Designing a minibinder against the exodeoxyribonuclease 7 small subunit

The site on the bacterial exodeoxyribonuclease 7 small subunit posed a problem of mixed chemistry. Its helices presented leucines, valines and phenylalanines among glutamates and lysines, so a binder had to cover greasy surface without stranding charges away from water. All structures were computed, and changes in binding were judged from those models rather than measured in the lab.

Target sequence: MSDKKTQTFETQLEKLEEIVGQLESGELNLDDSLKKFEEGVQLFKSCKDKLSKAEKKIAQLNESLNEEELD

Starting minibinder, 79 residues in three helices: SSEDKIKEKFVDVLKLMVNILVAIASGDKDGLAKYIKKFKKAVKKLIKFIDDDDEDREKKFDKLRKELREFLKDLGKDD

Co-folded model of the target and the binder:
Amino acid sequence: MSDKKTQTFETQLEKLEEIVGQLESGELNLDDSLKKFEEGVQLFKSCKDKLSKAEKKIAQLNESLNEEELD
Amino acid sequence: SSEDKIKEKFVDVLKLMVNILVAIASGDKDGLAKYIKKFKKAVKKLIKFIDDDDEDREKKFDKLRKELREFLKDLGKDD
């Protein structure tokens, strides 16, 4: 059930790897290759954004733990 | 051909994107730094190739070129 409509990091990474394979195959013309490359860029941005948000939450939790120490 | 060279550069950039994401997810900070450096070089080569290789294609690549330049600016701040 967890593999359906959830866009997890691993799912997005797998999609990016699929795009790499499609481009490496040499079957796409330049116009289609550009479209696929742009899709890859958007997937990368989304993955990076998800990882950056997770890092922010971890830093915020560390700050909260330090603030408890002050109290 | 120049089209084949553009496609090869697309592949190079995307493969480095995969390596960057894996390095981030695995906590490999040394690998991440190396892949980001290689990624910046690969993106700069792609942009240069698009800019000077085919004027008729410039309009098709305009959005991509702008996105990649913004990407390089963001990455250039993490010295």

Each mutant was made from the current lead, initially the starting design. Residues belong to the binder unless marked as the target's.

1. The L21E/R57W/L64M mutant's predicted affinity stayed about level with the current lead's. E21 still touched target F44 and C47 but lost the leucine's contacts with target F9 and L13, while W57 and M64 kept their predecessors' partners. New packing elsewhere, including I36 against target L51, may have compensated. The replacements were not kept.

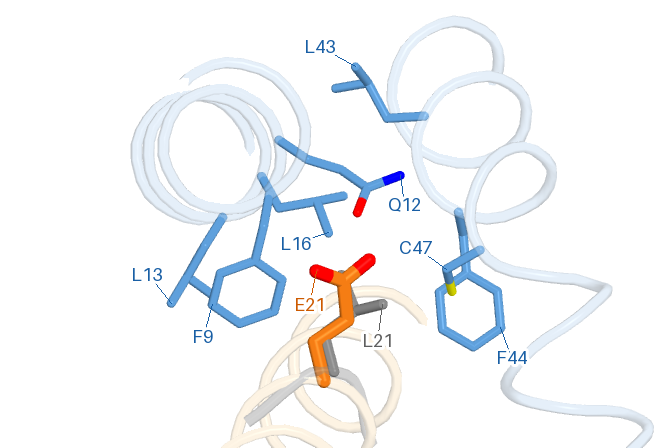
L21E near target F9, L13, F44 and C47, with the old binder overlaid on the new pose (old side chain gray, new orange, target blue). Throughout, dashed lines are the polar contacts of just the one model drawn; the description keeps to bonds found in a majority of the models.

2. With the current lead as the baseline, K63E/L64I/E67Y left modelled affinity about the same. Y67 retained the hydrogen bond to target Q42 and exchanged a salt bridge with target K45 for packing against target V41, perhaps an even trade. I64 lost target F37, and position 63 had no stable partner either way. The starting design remained the lead.

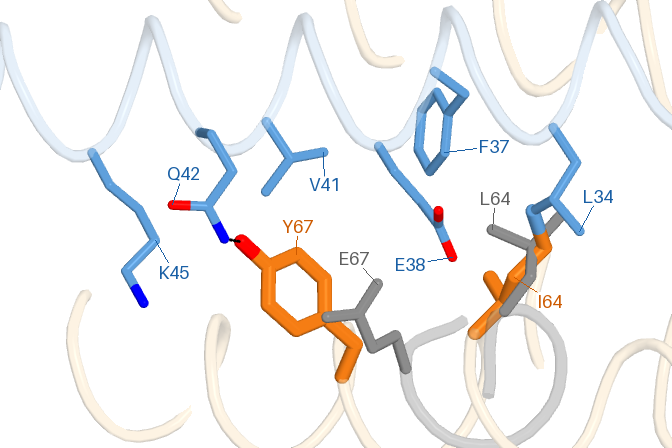
E67Y and L64I with target L34, F37, V41, Q42 and K45.

3. Following F10Q/I24R/F71I, predicted binding was enhanced. R24 lay against target L51, as isoleucine had, and added a hydrogen bond to target S52 and a salt bridge to target E55. Its greasy stem and charged tip plausibly suited this spot, despite the like charge of nearby target K48. Q10 gave up target L34 but hydrogen-bonded to target S33, and I71 kept target F44 and K45. All three were carried forward, their separate contributions unresolved.

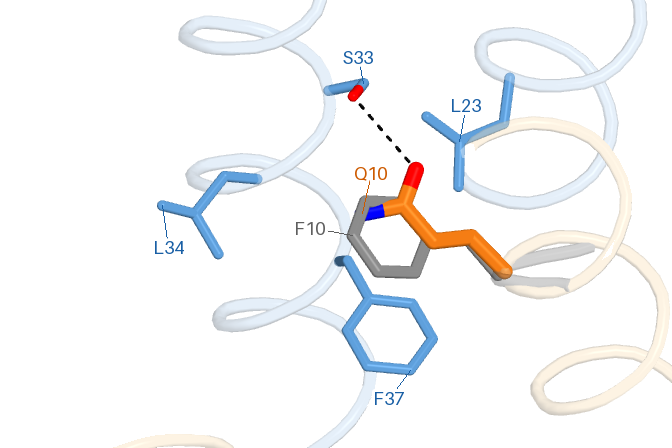
F10Q with target L23, S33, L34 and F37.

4. Q10M/I20V/I47L/E67D: computed binding improved over the current lead. M10 traded the hydrogen bond for broader packing across target L23, S33, L34 and F37, a mostly nonpolar patch likely to suit a flexible, hydrophobic side chain. V20 lost target F44, D67 exchanged polar bonds with target Q42 and K45 for contact with target V41, and position 47 stayed off the interface. No replacement was isolated, and all four entered the new lead.

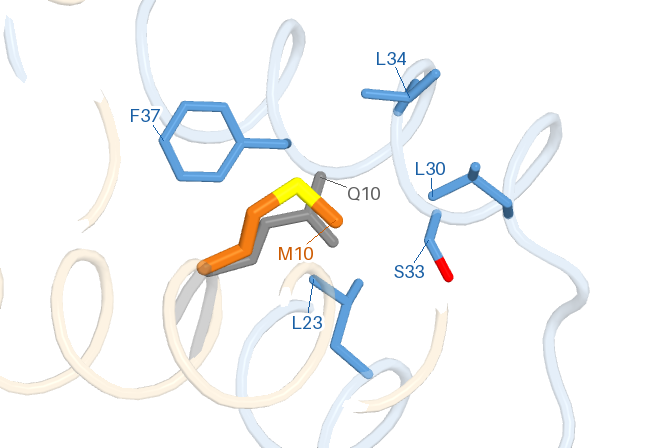
Q10M with target L23, L30, S33, L34 and F37.

5. With V11F/M17L/E70Q, the design was predicted to rank alongside the current lead as a binder. The larger F11 added target V20, whereas L17 lost target V41 and Q70 gave up the salt bridge that E70 made with target K45. Gains and losses may have cancelled, and the lead was unchanged.

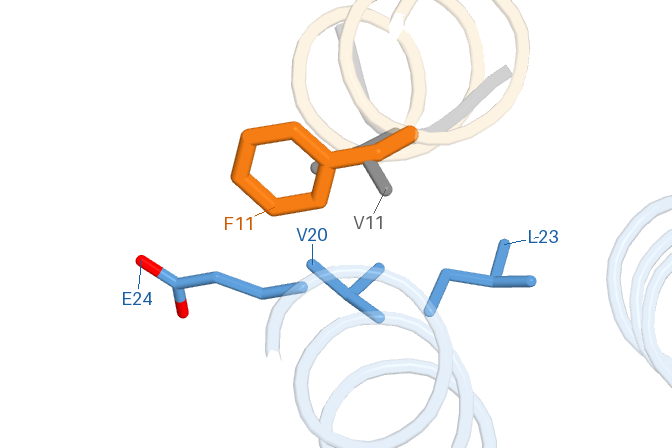
V11F beside target V20, L23 and E24.

6. The V13I/M17F/R24G mutant's expected affinity sank below the current lead's. G24 only grazed target L51 and had no side chain to reach target S52 or E55; glycine also tends to destabilize helices. F17 added target L16, though its ring may have fitted poorly, and I13 stayed on target F37. The cause could not be assigned to one replacement, and none was kept.

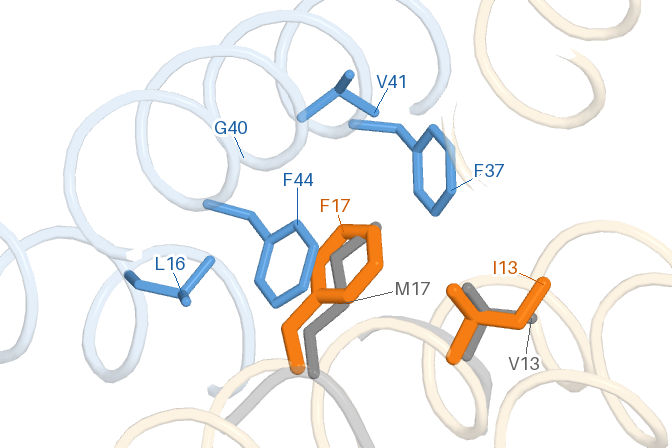
M17F and V13I with target L16, F37, V41 and F44.

7. Against the current lead, L14G/V18I/K63L/E70D kept predicted affinity near baseline. G14 lost most of the leucine's packing on target F37 and G40, and I18 shifted from target L13 to target V20. L63 and D70 dropped the salt bridges to target E38 and K45, respectively. The contacts did not explain why these losses cost so little. The lead stood.

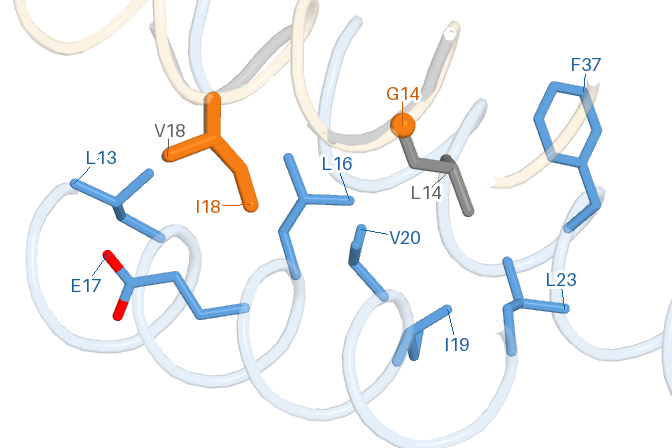
V18I and L14G with target L13, L16, E17, V20 and F37.

8. Following A33K/E55D/E70Q/K77A, modelled binding was essentially unaltered. Binder positions 33, 55 and 77 had no lasting contact with the target before or after. Q70 again removed the salt bridge to target K45, suggesting that this pair contributed little, as is common where water competes for charges. Nothing was carried forward.

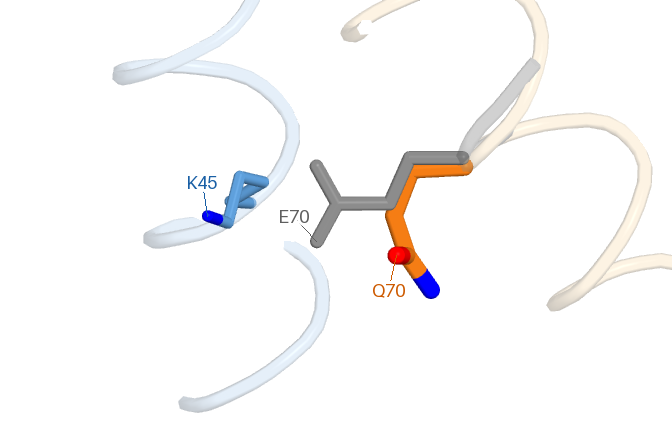
E70Q and target K45.

9. V11T/F39H/F61Y/D67N: predicted binding held steady versus the current lead. T11, H39 and Y61 were more polar than the residues they replaced but kept the same partners, probably because their shapes were similar. N67 turned a like-charge approach to target E38 into a hydrogen bond, without evident net benefit. The mutant was not adopted.

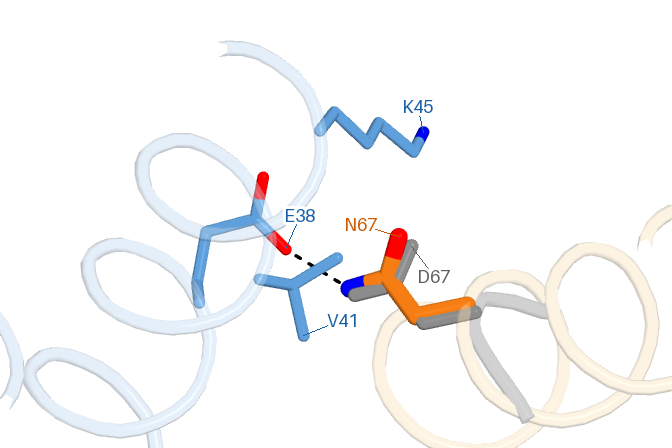
D67N near target E38, V41 and K45.

10. With A33K/V43I/L64A/E70Q, the binder ranked alongside the current lead in computed affinity. The small A64 lost target L34 but still reached target F37, so a full leucine seemed unnecessary there. Positions 33 and 43 remained off the interface, and Q70 once more lacked the bridge to target K45. The lead was retained.

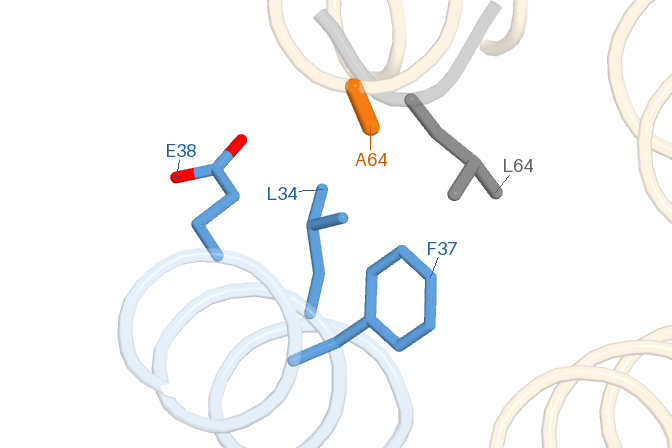
L64A with target L34, F37 and E38.

11. The V13F/L21M/R24H mutant's predicted affinity fell far below the current lead's. H24 rested on target F9 and L51 but made neither of arginine's polar bonds, consistent with a shorter, mostly neutral side chain. M21 exchanged target K48 for target Q12, and F13 brought more bulk to target F37 without gaining a partner. Any of these could have contributed, and all were dropped.

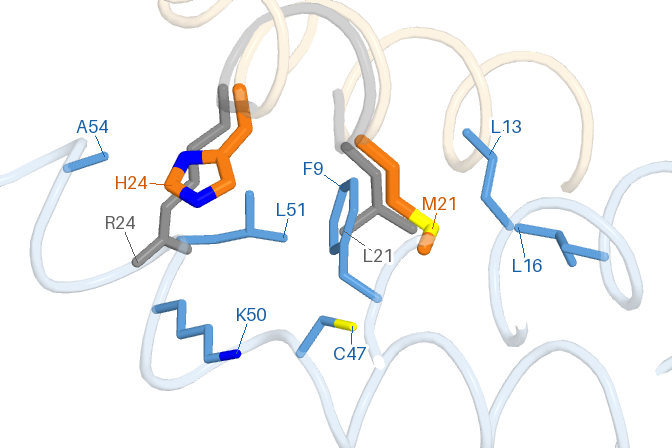
L21M and R24H near target F9, L13, C47 and L51, with the old binder overlaid on the new pose.

12. Relative to the current lead, M10W/L21I/V22T/A25T lowered modelled affinity. W10 added target L30, I21 lost target K48, T22 lost a faint contact with target L13, and T25 kept target F9 and L51. These modest shifts gave no clear explanation, although tryptophan's bulk or added beta-branching in the first helix may have disturbed the fit. The lead stayed in place.

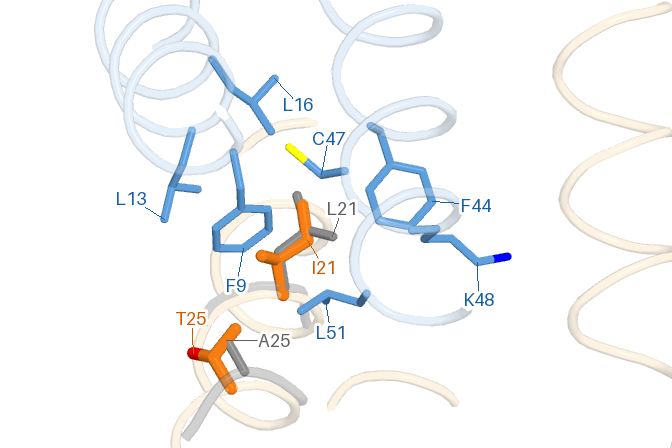
L21I and A25T with target F9, L13, F44, K48 and L51.

13. Following V11I/V13F/L21Q/F39L, predicted binding was sharply reduced. I11, F13 and L39 kept their partners, while Q21 lost target K48 and placed a polar amide among target F9, L13, F44 and C47. The hydrogen bond from R24 to target S52 also disappeared. Burying the amide may have been costly, but glutamate had been tolerated here in mutant 1, so any such penalty depended on context. The mutant was discarded.

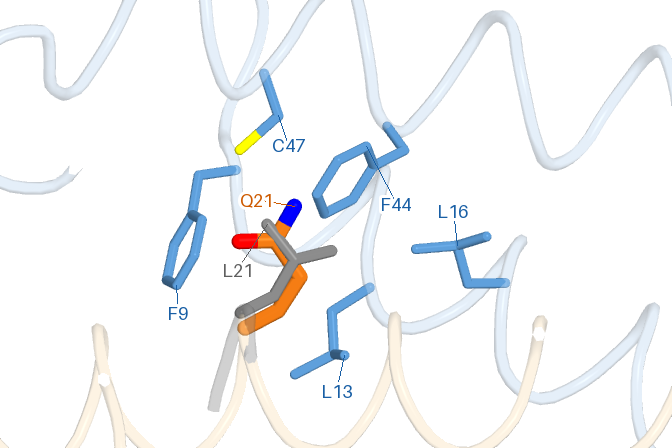
L21Q among target F9, L13, F44 and C47, with the old binder overlaid on the new pose.

14. V18I/L21Q/V22I/A25S: computed binding deteriorated greatly versus the current lead. Q21 held only target F9 and F44, S25 lost target L51, and R24 again lost its bond to target S52. I18 kept its partners, and I22 settled against target L13. Both L21Q mutants thus hinted that leucine helped seat this end of the helix in the current lead. No replacement was retained.

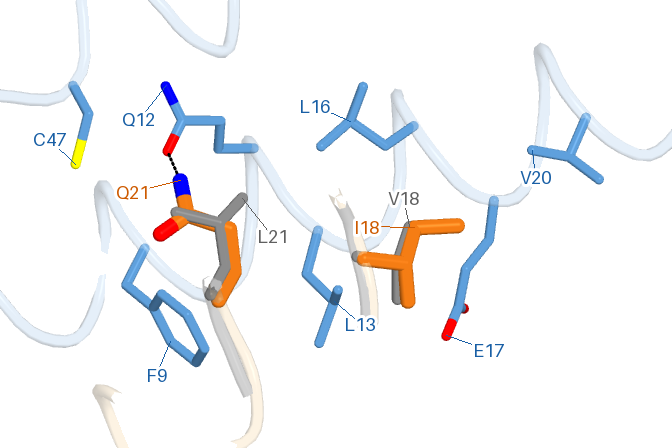
L21Q and V18I near target F9, L13, L16 and E17, with the old binder overlaid on the new pose.

15. With K15R/R24L/F61I/D67N, the design was expected to rank below the current lead as a binder. L24 preserved packing on target L51 but could not bond to target S52 or E55, which suggested that arginine's tip mattered. However, I61 also lost target L30 and L34. R15 maintained the salt bridge to target E24, and N67 hydrogen-bonded to target E38. The lead did not change.

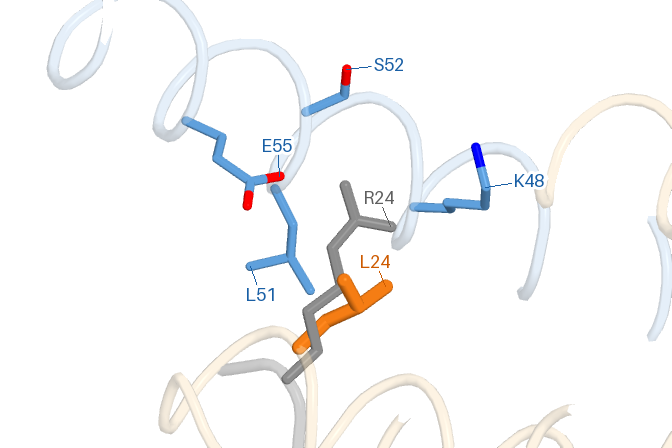
R24L with target K48, L51, S52 and E55.

16. The V11A/M17F/L46Q/K60H mutant's modelled affinity dropped far below the current lead's. A11 and H60 kept their partners, and Q46 lost only a glancing contact with target F37. As in mutant 6, F17 gained target L16 while F39 lost target F44. The contacts hardly accounted for so large a fall; crowding by the ring, or glutamine weakening the binder's own core, were possibilities. The mutant was set aside.

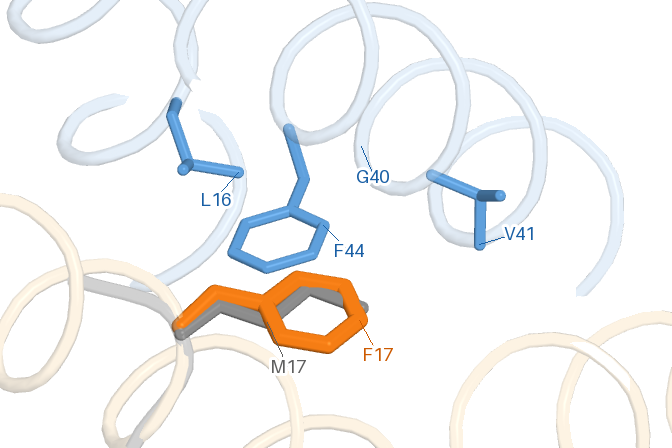
M17F with target L16, G40, V41 and F44.

17. With the current lead as the baseline, V18T/L21F/V22E/R24A lowered predicted affinity steeply. A24 touched only target F9, forfeiting all of arginine's partners, and T18 lost target L16 and E17. F21 reached target Q12, L16 and L51 but left target L13 and K48, while E22 set a charge against the nonpolar target L13. The ring's wider reach apparently did not rescue the combination, which was dropped.

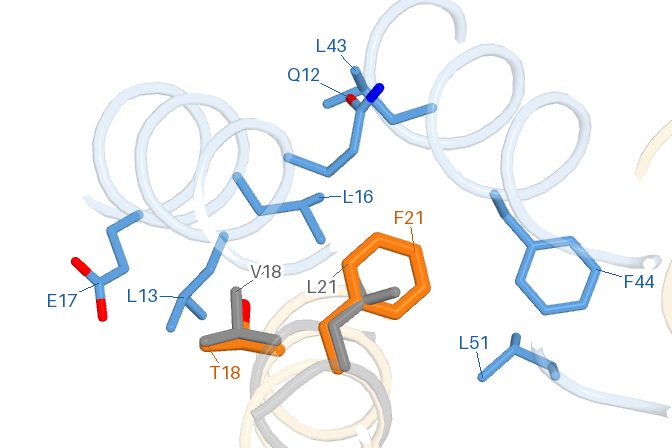
L21F and V18T near target L13, L16, F44 and L51, with the old binder overlaid on the new pose.

18. Following L14F/R24M/K63R, computed binding was reduced. M24 lay along target K48 and L51 without the bonds to target S52 and E55, again pointing to the value of a charged tip. F14 spread onto target L16, I19, V20 and L23, but V18 and L21 lost some packing, perhaps displaced by the ring. R63 kept the salt bridge to target E38. None was carried forward.

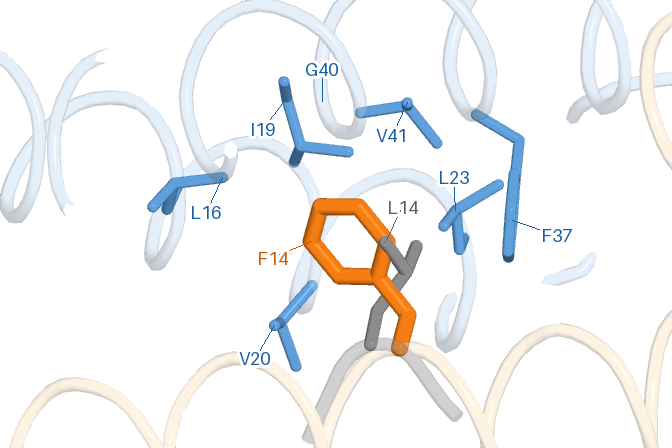
L14F with target L16, I19, V20, L23 and F37.

19. I6V/E55D/R65K: predicted binding held steady versus the current lead. V6 merely brushed target L30, as isoleucine had, and binder positions 55 and 65 had no stable target partner. These conservative, peripheral replacements probably changed little that the target could sense, and they were not kept.

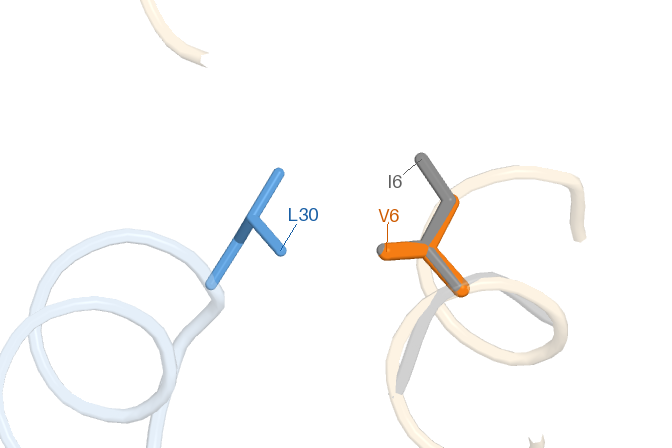
I6V beside target L30.

The best design overall was mutant 4, carrying F10M/I20V/I24R/I47L/E67D/F71I relative to the start. It was predicted to bind far better than the starting design, with a confidently modelled interface.

Final sequence: SSEDKIKEKMVDVLKLMVNVLVARASGDKDGLAKYIKKFKKAVKKLLKFIDDDDEDREKKFDKLRKDLREILKDLGKDD

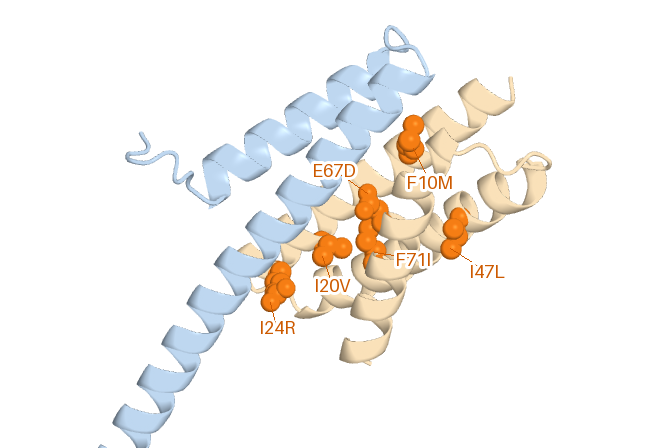
The whole final complex, with the target pale blue, the binder pale orange and side chains that differ from the start as orange spheres.

For this target, the predictions favored a hydrophobic stripe along the binder's first helix, ending in a long, positively charged side chain. Flexible M10 covered target L23, L34 and F37; M17 lay on target V41 and F44; V18 met target L13 and L16; and L21, beside the small A25, occupied the patch around target F9, F44 and C47. R24 combined packing on target L51 with polar bonds to target S52 and E55. Once R24 was present, every mutant that replaced it or L21 had weaker predicted binding, although other replacements always came along.

The predictions also favored moderate size over extra contacts. Mutants with phenylalanine at 13, 14, 17 or 21, or tryptophan at 10, all fared worse, as did those with glutamine at 21 or 46, making these the choices to avoid. Position 11 and the third-helix positions 63, 64, 67 and 70 accepted varied side chains, and the salt bridges to target E38 and K45 appeared dispensable. The clearest modelled preference was for leucine at 21 together with arginine at 24.